Q: The target is an RNA-binding S4 domain-containing protein, with this sequence: MRLDKLLWYLRFAKTRSLAQTAIVSGHIRLNRRRVDRPAQRIAVGDILVLPVPQGIHVIEITALPGRRGPAAEASSCYRTLDAAQSNLIAADESPPAPSRTEDQEDRSS

The starting minibinder is: PSFEERLRYYARRLKRLAERAKSPEELIRKMNRVIRRGFARESSLDMDIFFADMLAVIAYVRKGGSPKKAAEKIEKYAEEVIEEYRAQ

A: All structures and binding outcomes here are computational predictions, and none has been measured.

Q: What happens with N32→E, S43→R and L45→Y together in the binder?

A: Computed binding goes down sharply. Binder E32 rests against target L81 and Y45 against target I56 and P98, firming up faint contacts, while R43 finds no lasting partner. But the binder shifts, losing contacts that include its F39 against target I56 and its K63 salt bridge to target E60. No single mutation can be blamed, and the starting design remains the current lead.

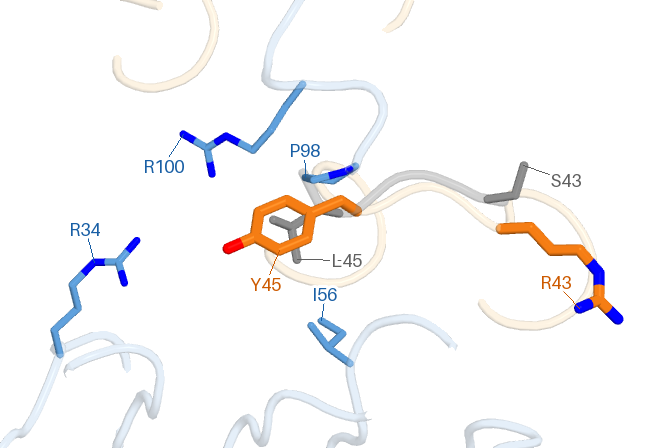
L45→Y and S43→R are shown with target R34, I56, P98 and R100, with old side chains gray, new ones orange and target residues blue. Throughout, dashed lines are the polar contacts of just the one model drawn; the text counts only contacts that most of the models share.

Q: How about I49→E, R62→H and K63→R?

A: That is a large predicted loss. Binder E49 trades packing on target R29 for salt bridges to R29 and R34, and R63 keeps the bridge to target E60. H62 loses its own bridge to E60 and only grazes target R79. The new charge pairs apparently fail to make up for what is surrendered.

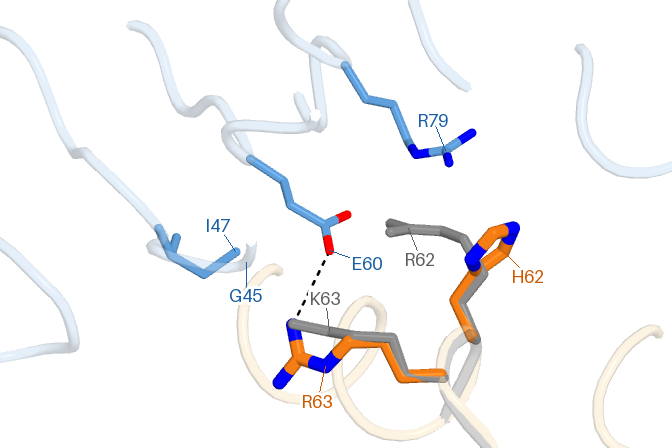
K63→R and R62→H appear with target G45, I47, E60 and R79.

Q: And L45→Y alone?

A: Predicted affinity is higher, and this variant becomes the current lead. Leucine only brushed target I56, whereas tyrosine also brushes H27, R29 and R34 as the binder moves. Aromatic rings can suit arginine-rich surfaces, though such light contacts hardly explain the gain. The earlier loss with this mutation presumably came from its companions or the combination.

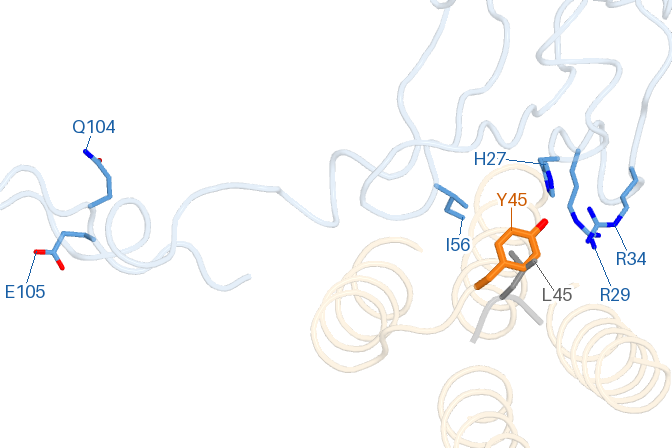
L45→Y is shown with target H27, R29, R34 and I56.

Q: What do R33→Y, I35→E and E80→Y do?

A: The variant scores far below the current lead, and no reliable binding arrangement emerges. Binder R33 and I35 had no stable target contacts, but E80 formed a salt bridge with target R32. Losing that bridge may matter, as may putting a charge at a formerly hydrophobic helix position.

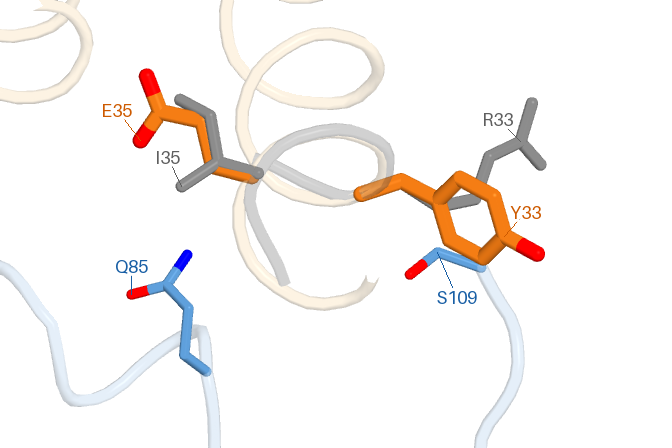
R33→Y and I35→E are overlaid on the earlier pose with target Q85 and S109.

Q: What about D53→Y?

A: Computed binding drops steeply, and the binder's placement becomes uncertain. Its D53 both packed against target R32 and paired with its charge. Tyrosine is bulkier and neutral, and either difference could be responsible.

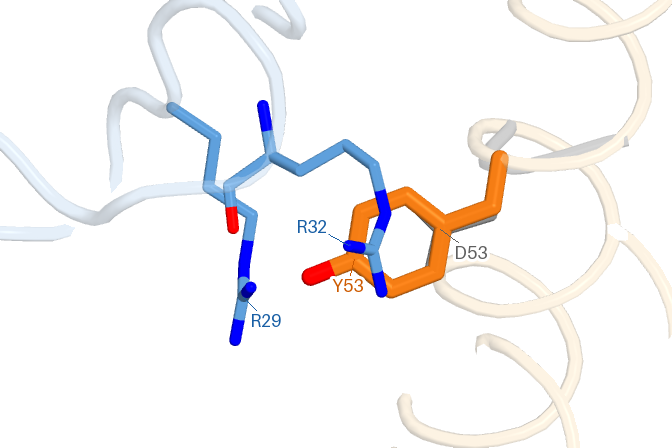
D53→Y is overlaid on the earlier pose with target R29 and R32.

Q: How does D48→H fare?

A: Predicted affinity is much lower. Histidine lies against target I56 just as aspartate did, but the binder repositions: its F39 picks up target D82 while its A52 leaves target V49. That rearrangement, or removing negative charge opposite a basic surface, may be the cost.

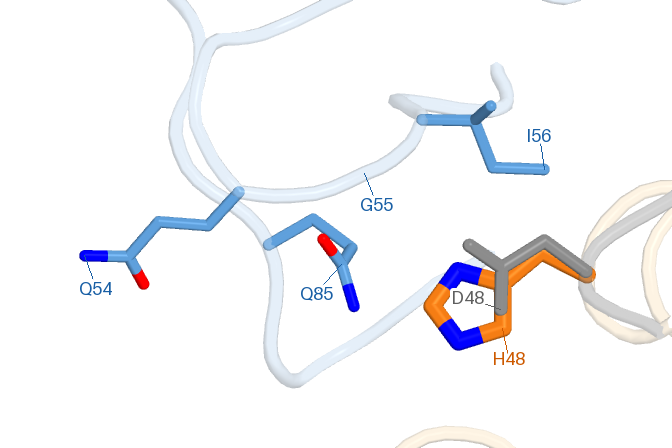
D48→H is shown with target Q54, G55, I56 and Q85.

Q: And I49→Q?

A: It brings a large predicted loss. Glutamine still packs on target R29 and adds a hydrogen bond to it, with the binder shifting. Since glutamate here also belonged to a losing variant, the position probably prefers a hydrophobic side chain against the arginine's carbon stem.

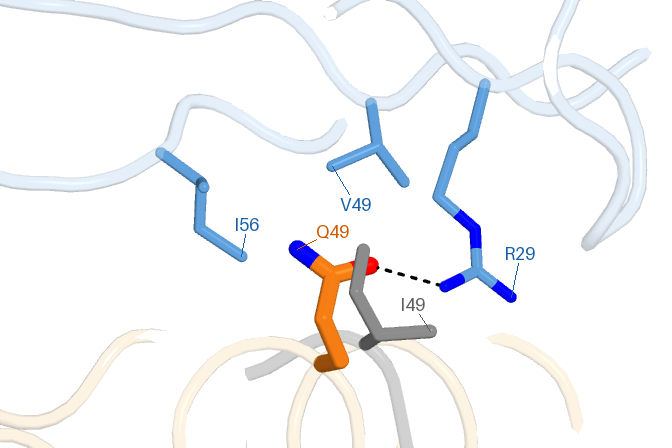
I49→Q appears with target R29, V49 and I56.

Q: What comes of R33→H, I35→V and R62→F?

A: Computed binding goes far down. Binder positions 33 and 35 make no consistent target contact before or after. F62 leaves target R79 for L88 in an altered pose. Removing the like-charge pairing with R79 might seem helpful, but it also removes packing, and these three effects cannot be separated.

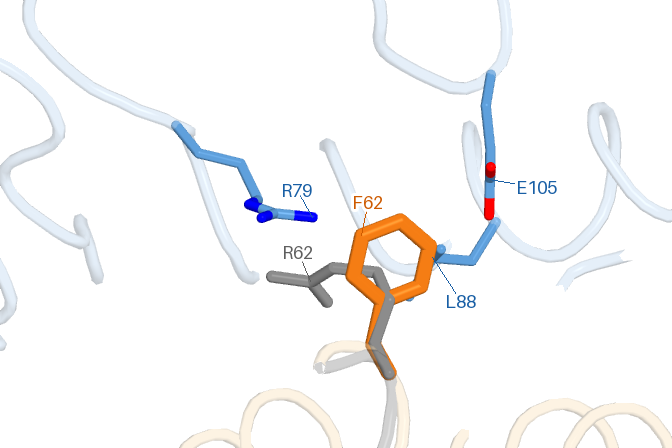
R62→F is shown with target R79, L88 and E105.

Q: Suppose the mutations are R62→Y, E80→D and E84→D?

A: This scores well below the current lead. Binder Y62 still lies against target R79, and D80 retains the salt bridge to target R32. D84, however, loses glutamate's bridges to target R29 and R34 as the binder shifts. Aspartate may be too short there, although the variant does not isolate it.

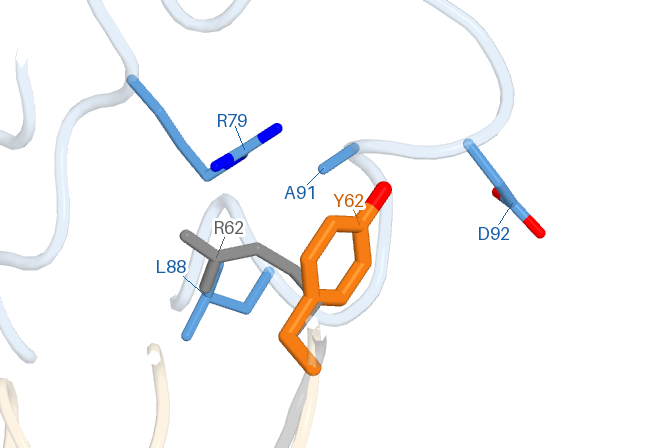
R62→Y appears with target R79, L88, A91 and D92.

Q: What does E80→M do alone?

A: The predicted loss is large. Methionine packs against target R32 but cannot replace glutamate's salt bridge, and the pose changes. This suggests that the negative charge matters at binder position 80.

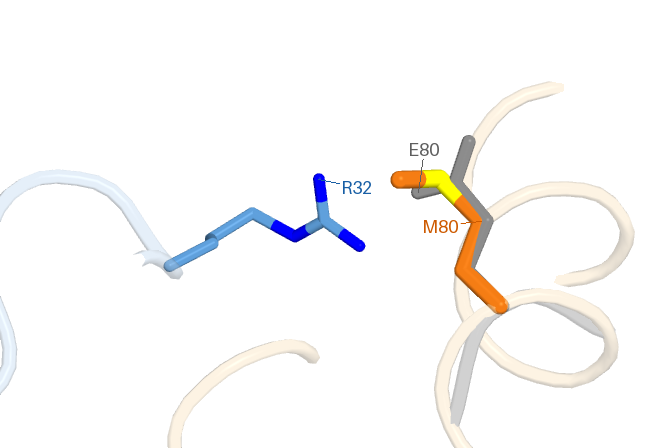
E80→M is shown with target R32.

Q: And R36→Q?

A: Predicted affinity is about the same, so the current lead stays. The binder's arginine lay against target A84, while glutamine hydrogen-bonds to the backbone of target D82 in a shifted pose. One contact seems to substitute for the other.

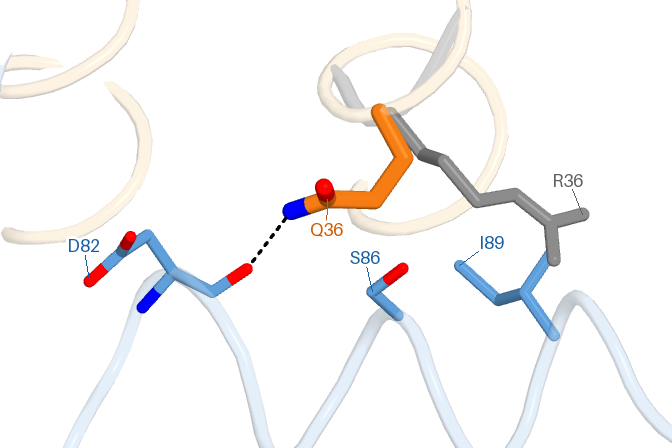
R36→Q appears with target D82, S86 and I89.

Q: How does D53→S compare?

A: Computed binding falls heavily, with no dependable pose. Small serine now fares as poorly as large tyrosine, so crowding alone is an unlikely explanation. Both lack the charge that lets binder D53 pair with target R32.

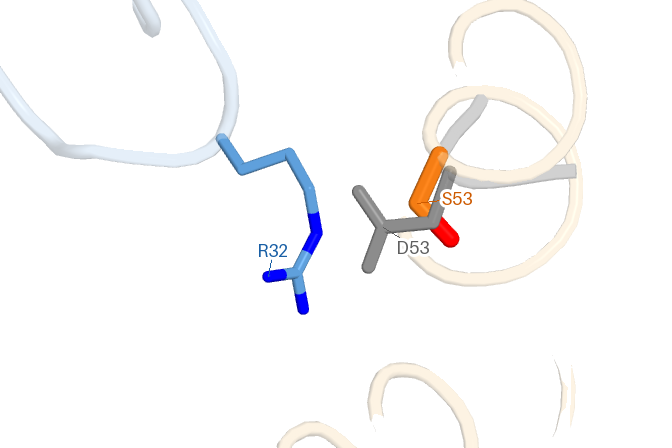
D53→S is overlaid on the earlier pose with target R32.

Q: What about the binder's N32→D?

A: It scores far below the current lead and cannot be placed with confidence. Asparagine only skimmed target A84 and Q85, so the contacts do not explain this. Glutamate here was also part of a large predicted loss, hinting that negative charge is unwelcome.

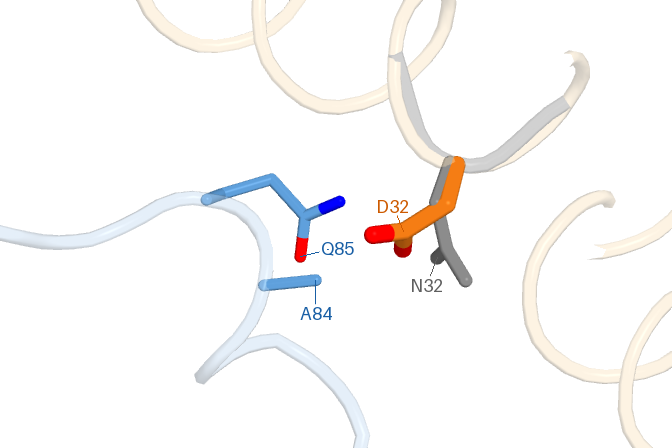
N32→D is overlaid on the earlier pose with target A84 and Q85.

Q: What happens with A56→I?

A: Computed binding goes up, making this the current lead. The binder's alanine scarcely reached target I47, whereas isoleucine packs against both I47 and R32 as the pose adjusts. The larger hydrophobic side chain probably fills space that alanine left open.

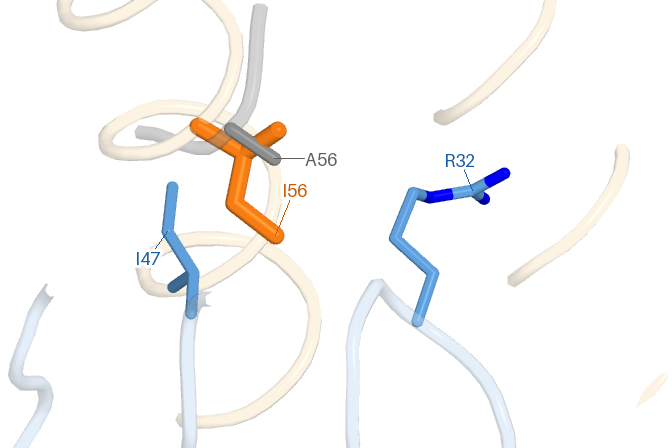
A56→I is shown with target R32 and I47.

Q: And Y45→H, A59→I and E84→Q together?

A: Predicted affinity is lower. Binder I59 gains packing on target I47 and L81, but H45 loses tyrosine's light contacts, and Q84 gives up the salt bridges to target R29 and R34. The binder also shifts, and its R62 parts from target E60 and R79. These losses may mask a useful change at 59.

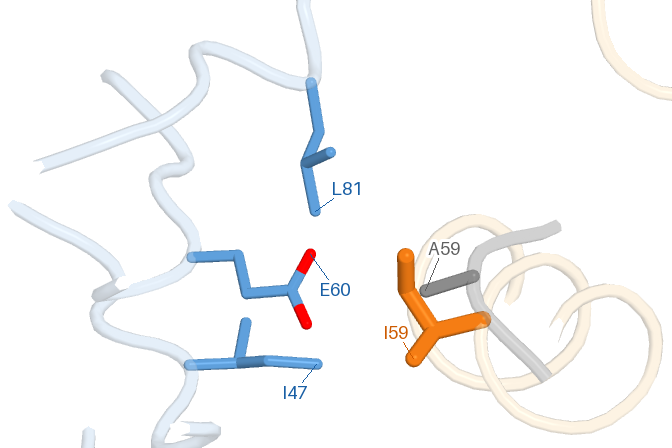
A59→I appears with target I47, E60 and L81.

Q: What does F50→L do?

A: The variant scores about level with the current lead and is not kept. The pose moves, but neither side chain holds a contact with the target, which may explain the indifference.

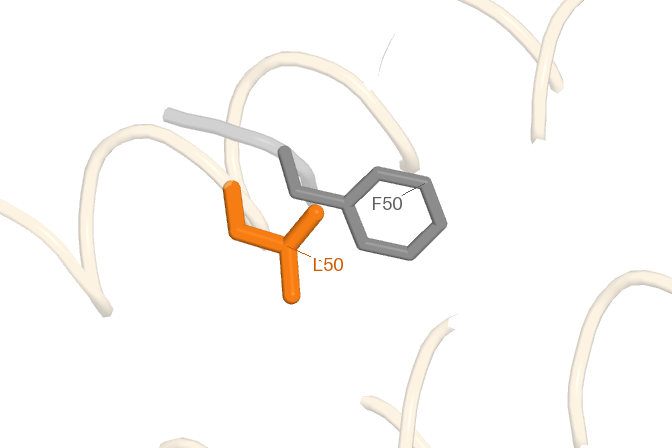
F50→L is shown with no target residue close enough to draw.

Q: How about S44→E, D46→Y and A59→V?

A: That is a predicted gain, and all three mutations pass into the current lead. Binder V59 packs on target I47 and L81, where alanine only grazed I47. Y46 lightly touches target R29 and R34, unlike the aspartate, while position 44 still has no stable contact. The valine packing is a plausible contributor, but the credit belongs to the set.

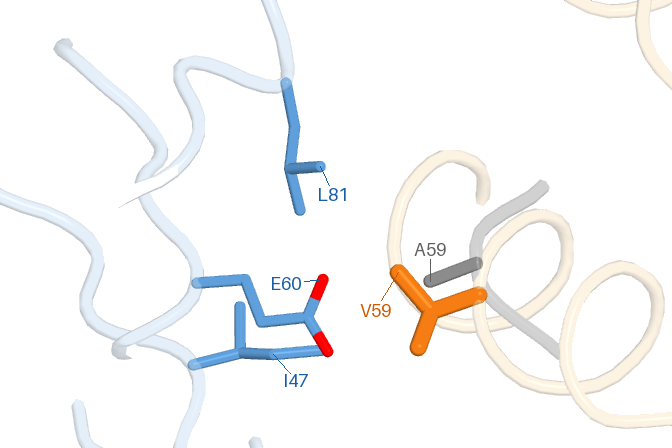
A59→V is shown with target I47, E60 and L81.

Q: And R36→A?

A: Computed binding is essentially unchanged, and the current lead stands. By now binder R36 has no persistent target contact, while alanine settles against target Q85 and L88 in a shifted pose. Like the glutamine result, this suggests a tolerant position.

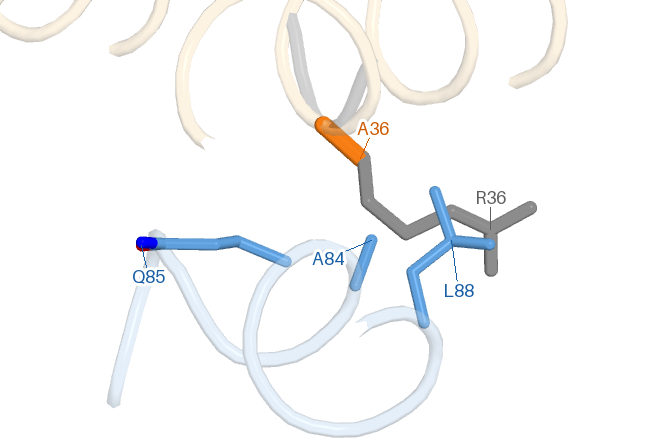
R36→A appears with target A84, Q85 and L88.

Q: What does V59→F do?

A: Predicted affinity is far lower. Phenylalanine keeps contact with target I47 but trades L81 for E60, and the displaced binder loses its K63 salt bridge to that same E60. The ring is probably too large for the space valine occupies.

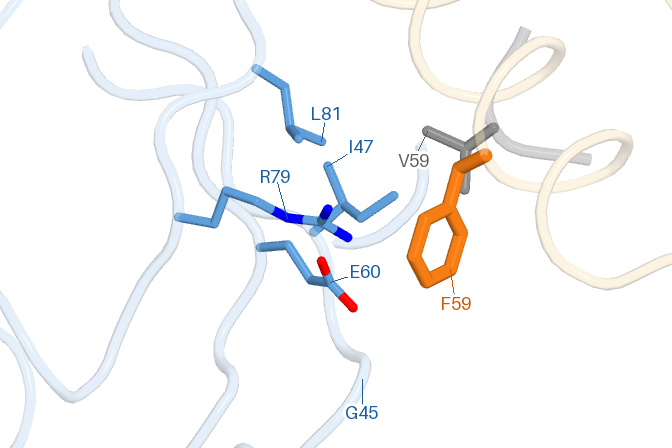
V59→F is shown with target G45, I47, E60, R79 and L81.

Q: Which design is best overall?

A: The one carrying S44→E, L45→Y, D46→Y, A56→I and A59→V. It scores far above the start and has a confidently predicted interface. Its sequence is: PSFEERLRYYARRLKRLAERAKSPEELIRKMNRVIRRGFARESEYYMDIFFADMLIVIVYVRKGGSPKKAAEKIEKYAEEVIEEYRAQ

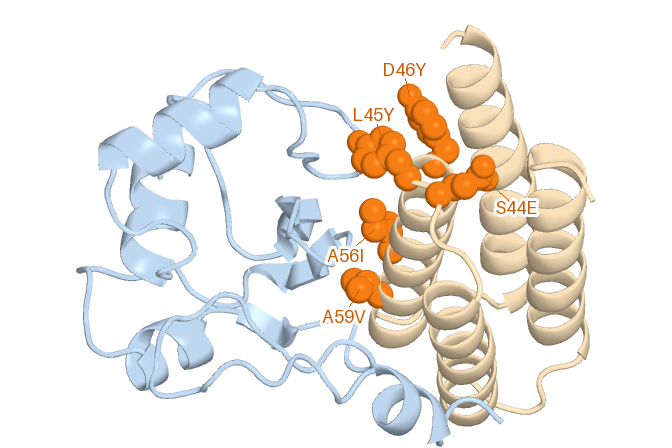
The final complex shows the target in pale blue, the binder in pale orange and the side chains that differ from the start as orange spheres.

Q: What does this target want from a binder?

A: The predictions favor hydrophobic packing flanked by charge pairs, mostly from the binder's third and fourth helices. Binder F39 and D48 rest on target I56, A52 on target V49, and L55 on target V58, L81 and D82. Medium-sized branched side chains, isoleucine at 56 and valine at 59, cover target I47 and its surroundings.

Target R32 is best met by the binder's acidic D53 and E80, with I56 and Y77 packing alongside. Target R29 takes hydrophobic I49 and a salt bridge from E84, which also reaches target R34. Tyrosine is favored at binder position 45. On the other side, binder R62 and K63 pair with target E60, although R62 is changed only in combinations, so its own worth is uncertain.

Binder positions 36 and 50 tolerate the substitutions tried. The predictions argue against removing the charge at 53 or 80, a polar residue at 49, histidine at 48, aspartate at 32 and a bulky ring at 59.